Side-chain chemistry of a nanobody against a PF06114 domain protein

A surface that mixes greasy side chains with charges, amides and exposed backbone poses a double problem: a binder has to cover the nonpolar parts without stranding polar groups away from water. Our target, a PF06114 domain protein from Selenomonadaceae, presents such a surface across its helices and loops, and the binder is a nanobody. All structures and binding outcomes here are computational estimates, and none has been measured.

Target sequence: MDIREIVSTLVAKYNTRNPFEIAEYRNIEIIHNELKSVLGYYTKYHRVQSIILNSDLPEHLESFVCAHELGHAICHPDINVQWLCEGTFYSKGKFERQANIFAVELLLPDDLLRVYPECTVYQLARSAGVPEEFVELKSV

Starting nanobody: QLQLVESGGGLVQAGGSMRLSCAASGSISFFYMGWHRQAPGKQRELVAAIIYHLIEYDDSVKGRFTISRDNTKNTVYLQMNSLKVEDTAVYYCARGVLGENAKTYWGQGTQVTVSS

A model of the two together, with the target as the first chain:
């Protein structure tokens, strides 16, 4: 699965990198709700795709969390807890990694690195709302 | 049908200040927003641009102009200080997306005239 190509195709099709707008164009519902221990999650029920965002999310993380869950909606739309409950810890880790790569590629495009060559990738990530620990997911 | 409407232009004496506004009919979050200007007989040139919290200025306006944005009002601003006669131009607001084959939307422009 080439996640960079998937992101590039979405951006060209919808002419936006805004994960909330892409979700809208894809008929994916975004719901803000109080969540106990998670920042957000993706779910699909009877063909309705939903992204649930923690209403207590810091504003600077909202974009990344939304983009991460959008990554699930686009890249593995049929993932659910039953599928992950078969004890395939690598499968859960793989899908989370793919969703993180999706979010990083969407919010921190290579063009941004070229436009601001005097900035470090970490400075660009901070500005784009991409947590520092996920910067390594850019293909270095 | 994104619309970009510039305002705030007019006549000002050299050394004066002026603030331009660009109101968008849709979201400006996650977009490369810019001010360009075109003087008579010259090509349109970038003045200032902003994406996220990253800002770019043409060398001729650094220290004098400040770009900012208010995502809740879908508005981009250009504060122009210490204006010079050579800043006289039509100023255009632009909204773009980084990436190949991205479309740029332009406003109709607002005239800024700096008299000596």
């Amino acid at each position: 699965m080439d996640i960079r190509e998937i992101v590039s195709t979405l951006v060209a099709k919808y002419n936006t990198r805004n994960p909330f707008e892409i979700a809208e164009y894809r008929n994916i519902e975004i719901i803000h709700n109080e969540l106990k221990s998670v920042l957000g999650y993706y779910t699909k029920y009877h063909r309705v795709q939903s992204i649930i965002l923690n209403s207590d999310l810091p504003e600077h993380l909202e974009s990344f969390v939304c983009a991460h869950e959008l990554g699930h909606a686009i890249c593995h739309p049929d993932i659910n807890v039953q599928w992950l409950c078969e004890g395939t810890f690598y499968s859960k880790g793989k899908f989370e990694r793919q969703a993180n790569i999706f979010a990083v590629e969407l919010l921190l495009p290579d063009d941004l690195l070229r436009v601001y060559p005097e900035c470090t990738v970490y400075q660009l990530a901070r500005s784009a709302g991409v947590p520092e620990e996920f910067v390594e997911l850019k293909s270095v | 049908q994104l619309q970009l409407v510039e305002s705030g232009g007019g006549l000002v004496q050299a050394g004066g200040s002026m603030r331009l506004s660009c109101a968008a009919s849709g979201s400006i979050s996650f977009f490369y927003m810019g001010w360009h200007r075109q003087a008579p007989g010259k090509q349109r040139e970038l003045v200032a641009a902003i994406i996220y919290h990253l800002i770019e200025y043409d060398d001729s306006v650094k220290g004098r102009f400040t770009i900012s944005r208010d995502n809740t009002k879908n508005t981009v601003y250009l504060q122009m200080n210490s204006l010079k006669v050579e800043d006289t131009a039509v100023y255009y607001c632009a909204r773009g997306v980084l990436g190949e084959n991205a479309k740029t939307y332009w406003g109709q422009g607002t005239q800024v005239t700096v008299s000596s």

Numbering runs sequentially along each chain and follows no antibody scheme. At the start, the nanobody's CDR1 loop lies against target T16 to P19, CDR2 covers target L112, Y116, L124 and S127, and CDR3 reaches from target N15 to D111. Each mutant is compared with the template, meaning the best design so far.

The mutation S27K, in CDR1, makes predicted binding weaker. The serine only grazes target N18 and E21. A lysine might seem a good partner for that glutamate, but the mutant has no reliably modelled pose, so the cause of the loss stays open.

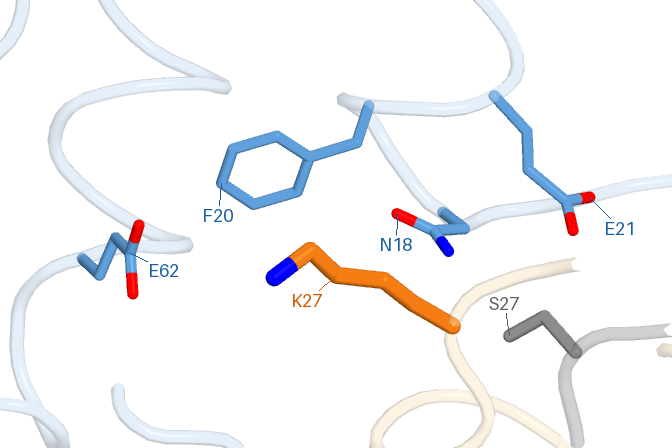
S27K near target N18 and E21, with the old side chain in gray, the new one in orange and target residues in blue. Here and below, any dashes link polar atoms that lie close in one sampled model; only those that persist from model to model count as bonds in the text.

With F31H, also in CDR1, predicted affinity decreases sharply. The phenylalanine rests against target T16, whereas the histidine mutant cannot be placed with confidence. A smaller, more polar ring may be a poor cover for the threonine's methyl group.

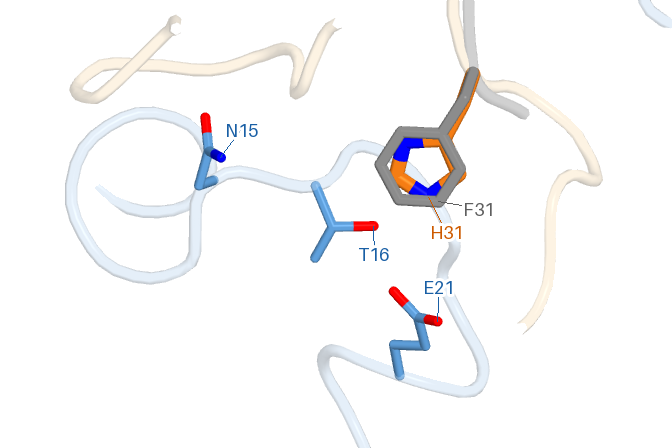
F31H, laid onto the template's pose, with target N15, T16 and E21.

E56K, in CDR2, gives much stronger predicted binding. The glutamate hardly reaches target V115 and Y116, while the lysine hydrogen-bonds to the backbone of V115 and lies against Y116. The likely advantage is that lysine can donate to a backbone carbonyl, which a carboxylate cannot, and has a long hydrocarbon stem to lay along a ring. This mutant becomes the template.

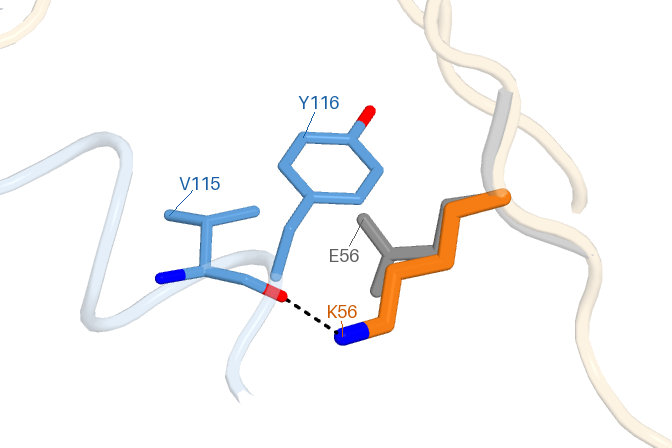
E56K beside target V115 and Y116.

Predicted affinity increases with H53N, in the same loop. The histidine's link to target S127 is a backbone hydrogen bond; the asparagine both hydrogen-bonds to that serine and fits against it. A compact amide seems well matched to this small polar partner. The template now carries E56K and H53N.

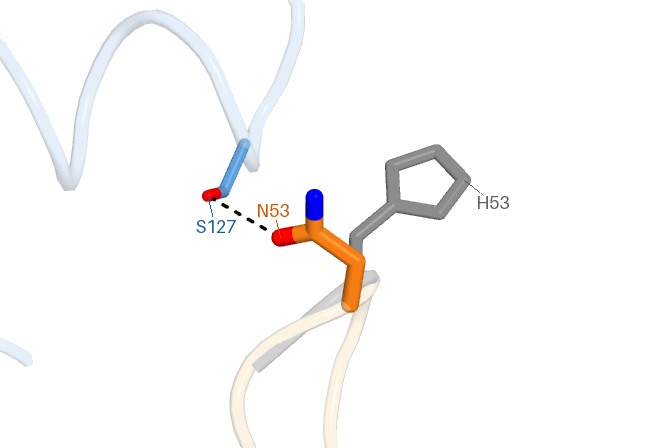
H53N beside target S127.

The CDR2 mutant L54I is inferior by the score. Leucine nestles among target L112, Y116, L124 and S127 and makes a backbone hydrogen bond to Y116. Isoleucine loses that bond and the L112 contact. Elsewhere, binder Y32 leaves target V115, and binder N53 trades its bond to target S127 for a backbone one. Since the two side chains are isomers, shape is the probable cause: isoleucine branches closer to the main chain.

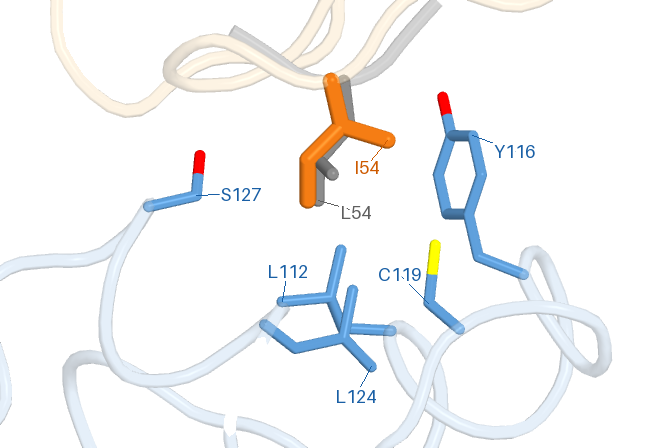
L54I among target L112, Y116, L124 and S127.

In CDR3, V97Y makes predicted binding far weaker. The template's valine sits against the target loop formed by N15, T16 and R17. No dependable pose emerges for the mutant, but a plausible inference is that tyrosine is too bulky for a place where CDR3 comes close enough to form backbone hydrogen bonds.

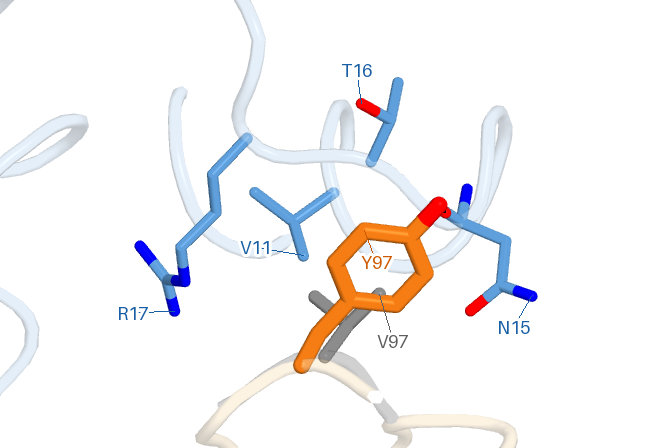
V97Y with target V11, N15, T16 and R17.

S27T leaves predicted affinity essentially unchanged. Threonine forms a hydrogen bond to target E21, which serine only brushes. At the rim of an interface, such a bond may simply replace one made to water. The template keeps its serine.

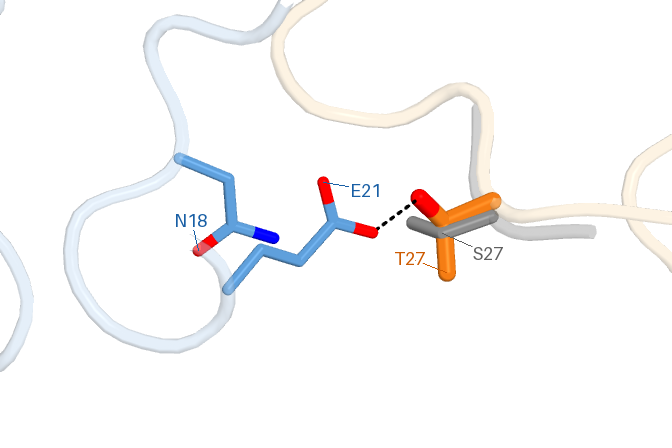
S27T near target N18 and E21.

L98E, in CDR3, brings a large decrease in predicted affinity. The leucine contacts target P109, D111 and L112 and has a backbone hydrogen bond to target R17. The mutant's placement is uncertain, but glutamate in the same spot would put a negative charge on a largely nonpolar patch and next to an aspartate, both presumably costly.

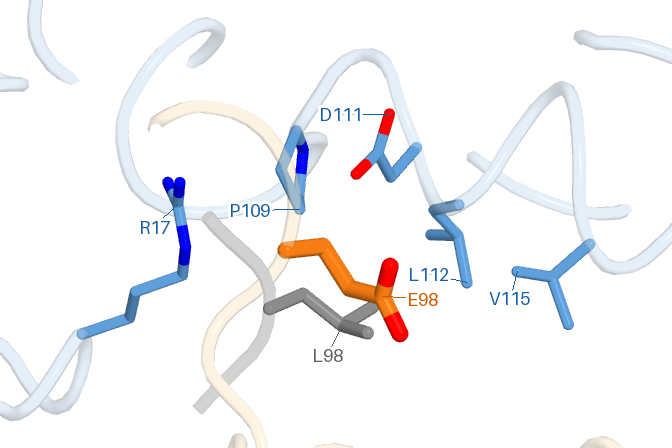
L98E with target R17, P109, D111 and L112.

For N53P, predicted binding is much weaker. Proline touches target L112, S127 and A128, but the hydrogen bond to S127 is gone. Other contacts shift too: binder I51 leaves target L112 for V115 and a backbone bond to Y116, binder F31 gains target N18, and binder F30 and Y32 lose target P19 and V115, respectively. Proline cannot donate a hydrogen bond and constrains the backbone, so it probably reseats the loop in a way the new contacts do not repay.

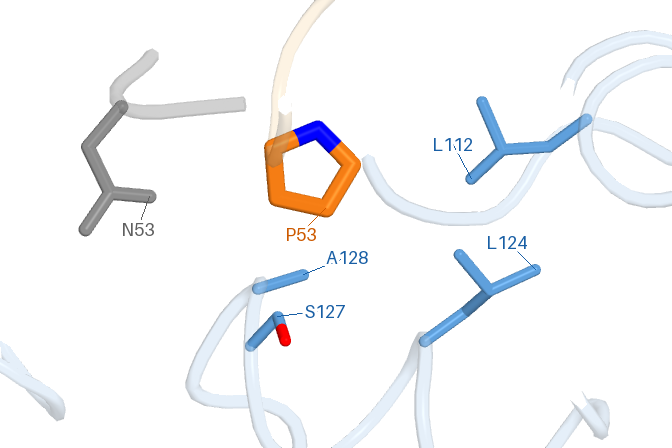
N53P, with the template laid onto the mutant's pose, near target L112, S127 and A128.

Back in CDR1, F30I is far inferior by the score. The phenylalanine spans target R17, N18, P19, S63 and L107, of which isoleucine retains only N18. Binder F31 picks up target E21, while binder L54 loses target L112. Being hydrophobic is apparently not enough here without the reach and flat face of the ring.

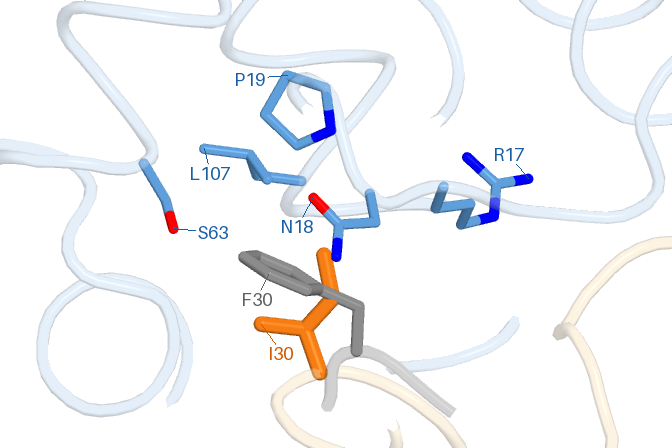
F30I with target R17, N18, P19, S63 and L107.

Predicted affinity decreases steeply with L98Q. Leucine's fit against target P109, D111 and L112 gives way to a complex that cannot be modelled with assurance. Glutamine is neutral, so charge repulsion cannot account for both losses at this position. The simpler inference is that the patch needs a nonpolar side chain.

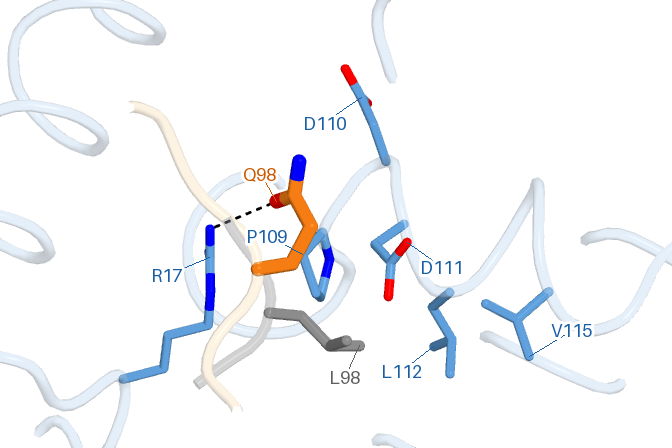
L98Q with target R17, P109, D111 and L112.

F31P greatly weakens predicted binding. The ring that covers target T16 is removed, and the mutant finds no trustworthy pose. Proline may also distort CDR1, although what it shares with histidine is the lack of a large six-membered aromatic ring.

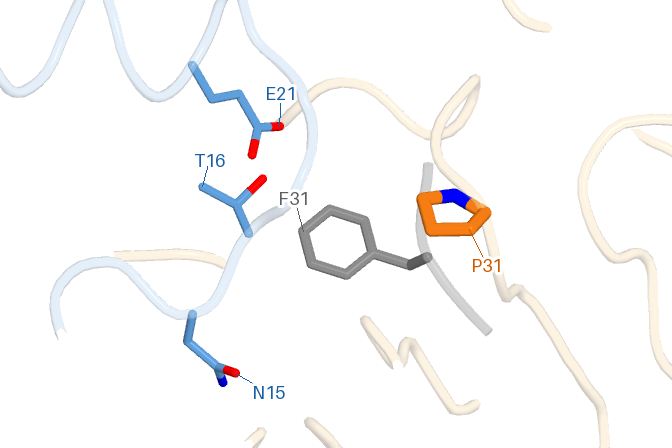
F31P near target N15, T16 and E21.

With F30G, predicted binding is weaker. Glycine makes no lasting contact with the target, giving up the ring's hold on R17, N18, P19, S63 and L107. Notice that removing the side chain costs less than substituting isoleucine. The contacts do not explain that order, though a flexible glycine may be easier to accommodate than an ill-fitting branch.

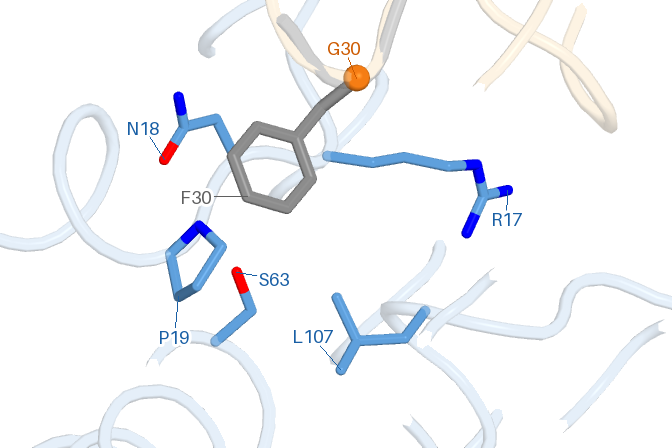
F30G with target R17, N18, P19, S63 and L107.

R95P, at the base of CDR3, decreases predicted affinity by a wide margin. The arginine only skims target N15, so lost contact explains little, and the mutant's pose is unresolved. Proline may disrupt the strand that leads into CDR3 and thereby misplace the residues that follow.

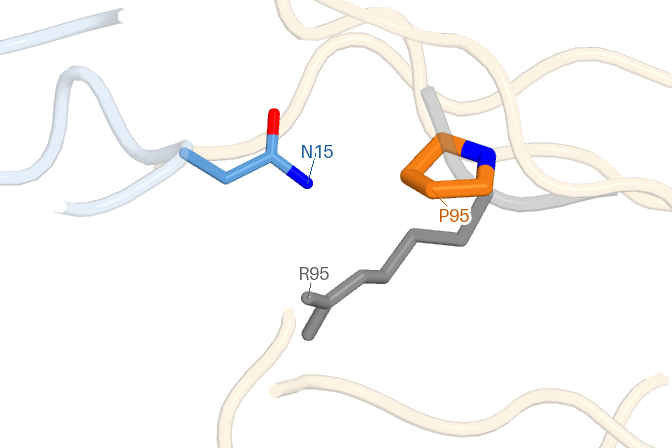
R95P near target N15.

F31Y yields stronger predicted binding. Tyrosine keeps phenylalanine's contact with target T16, extends it to target E21, and hydrogen-bonds to both. Unlike histidine or proline, it preserves the six-membered ring, and its added hydroxyl appears to suit the polar groups nearby. The mutation joins the template.

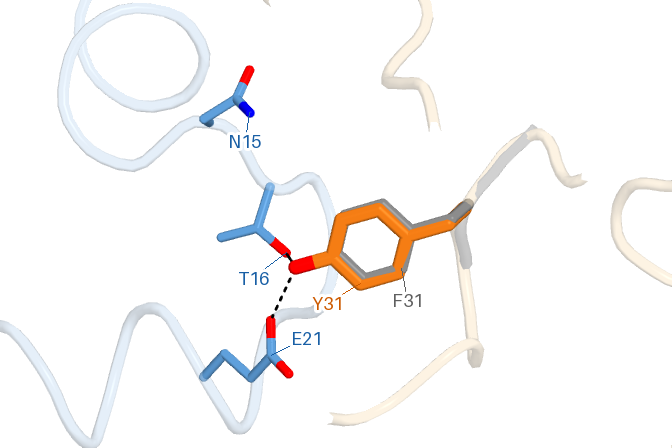
F31Y near target N15, T16 and E21.

The best design of the series combines F31Y, H53N and E56K. Its predicted binding is far stronger than that of the starting nanobody, and its interface is modelled with confidence.

Final nanobody: QLQLVESGGGLVQAGGSMRLSCAASGSISFYYMGWHRQAPGKQRELVAAIIYNLIKYDDSVKGRFTISRDNTKNTVYLQMNSLKVEDTAVYYCARGVLGENAKTYWGQGTQVTVSS

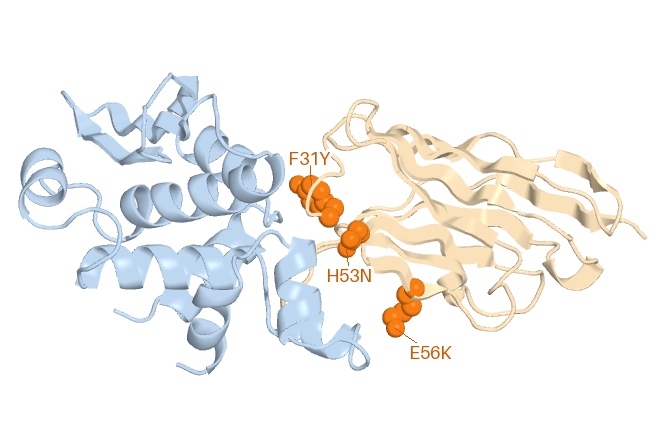
The whole final complex, with the target in pale blue, the binder in pale orange and the side chains changed by F31Y, H53N and E56K as orange spheres.

Against this target, the predictions favor nonpolar anchors of particular shapes. On the binder, these are an aromatic F30 against target P19, S63 and L107, leucine at 54 among target L112, Y116 and L124, and leucine at 98 over target P109 and L112, with a compact V97 beside target N15 and T16. Binder Y32, I51 and Y52 add packing, and G99 and K103 add backbone hydrogen bonds, though no mutant tests these positions.

Around the anchors, the predictions favor side chains able to donate a hydrogen bond: tyrosine at binder position 31 for target T16 and E21, asparagine at 53 for target S127, and lysine at 56 for the backbone of target V115. At binder position 27, serine and threonine serve about equally. The predictions disfavor lysine at 27, smaller replacements for the rings at 30 and 31, isoleucine at 54, a bulky ring at 97, polar side chains at 98, and proline at 31, 53 or 95.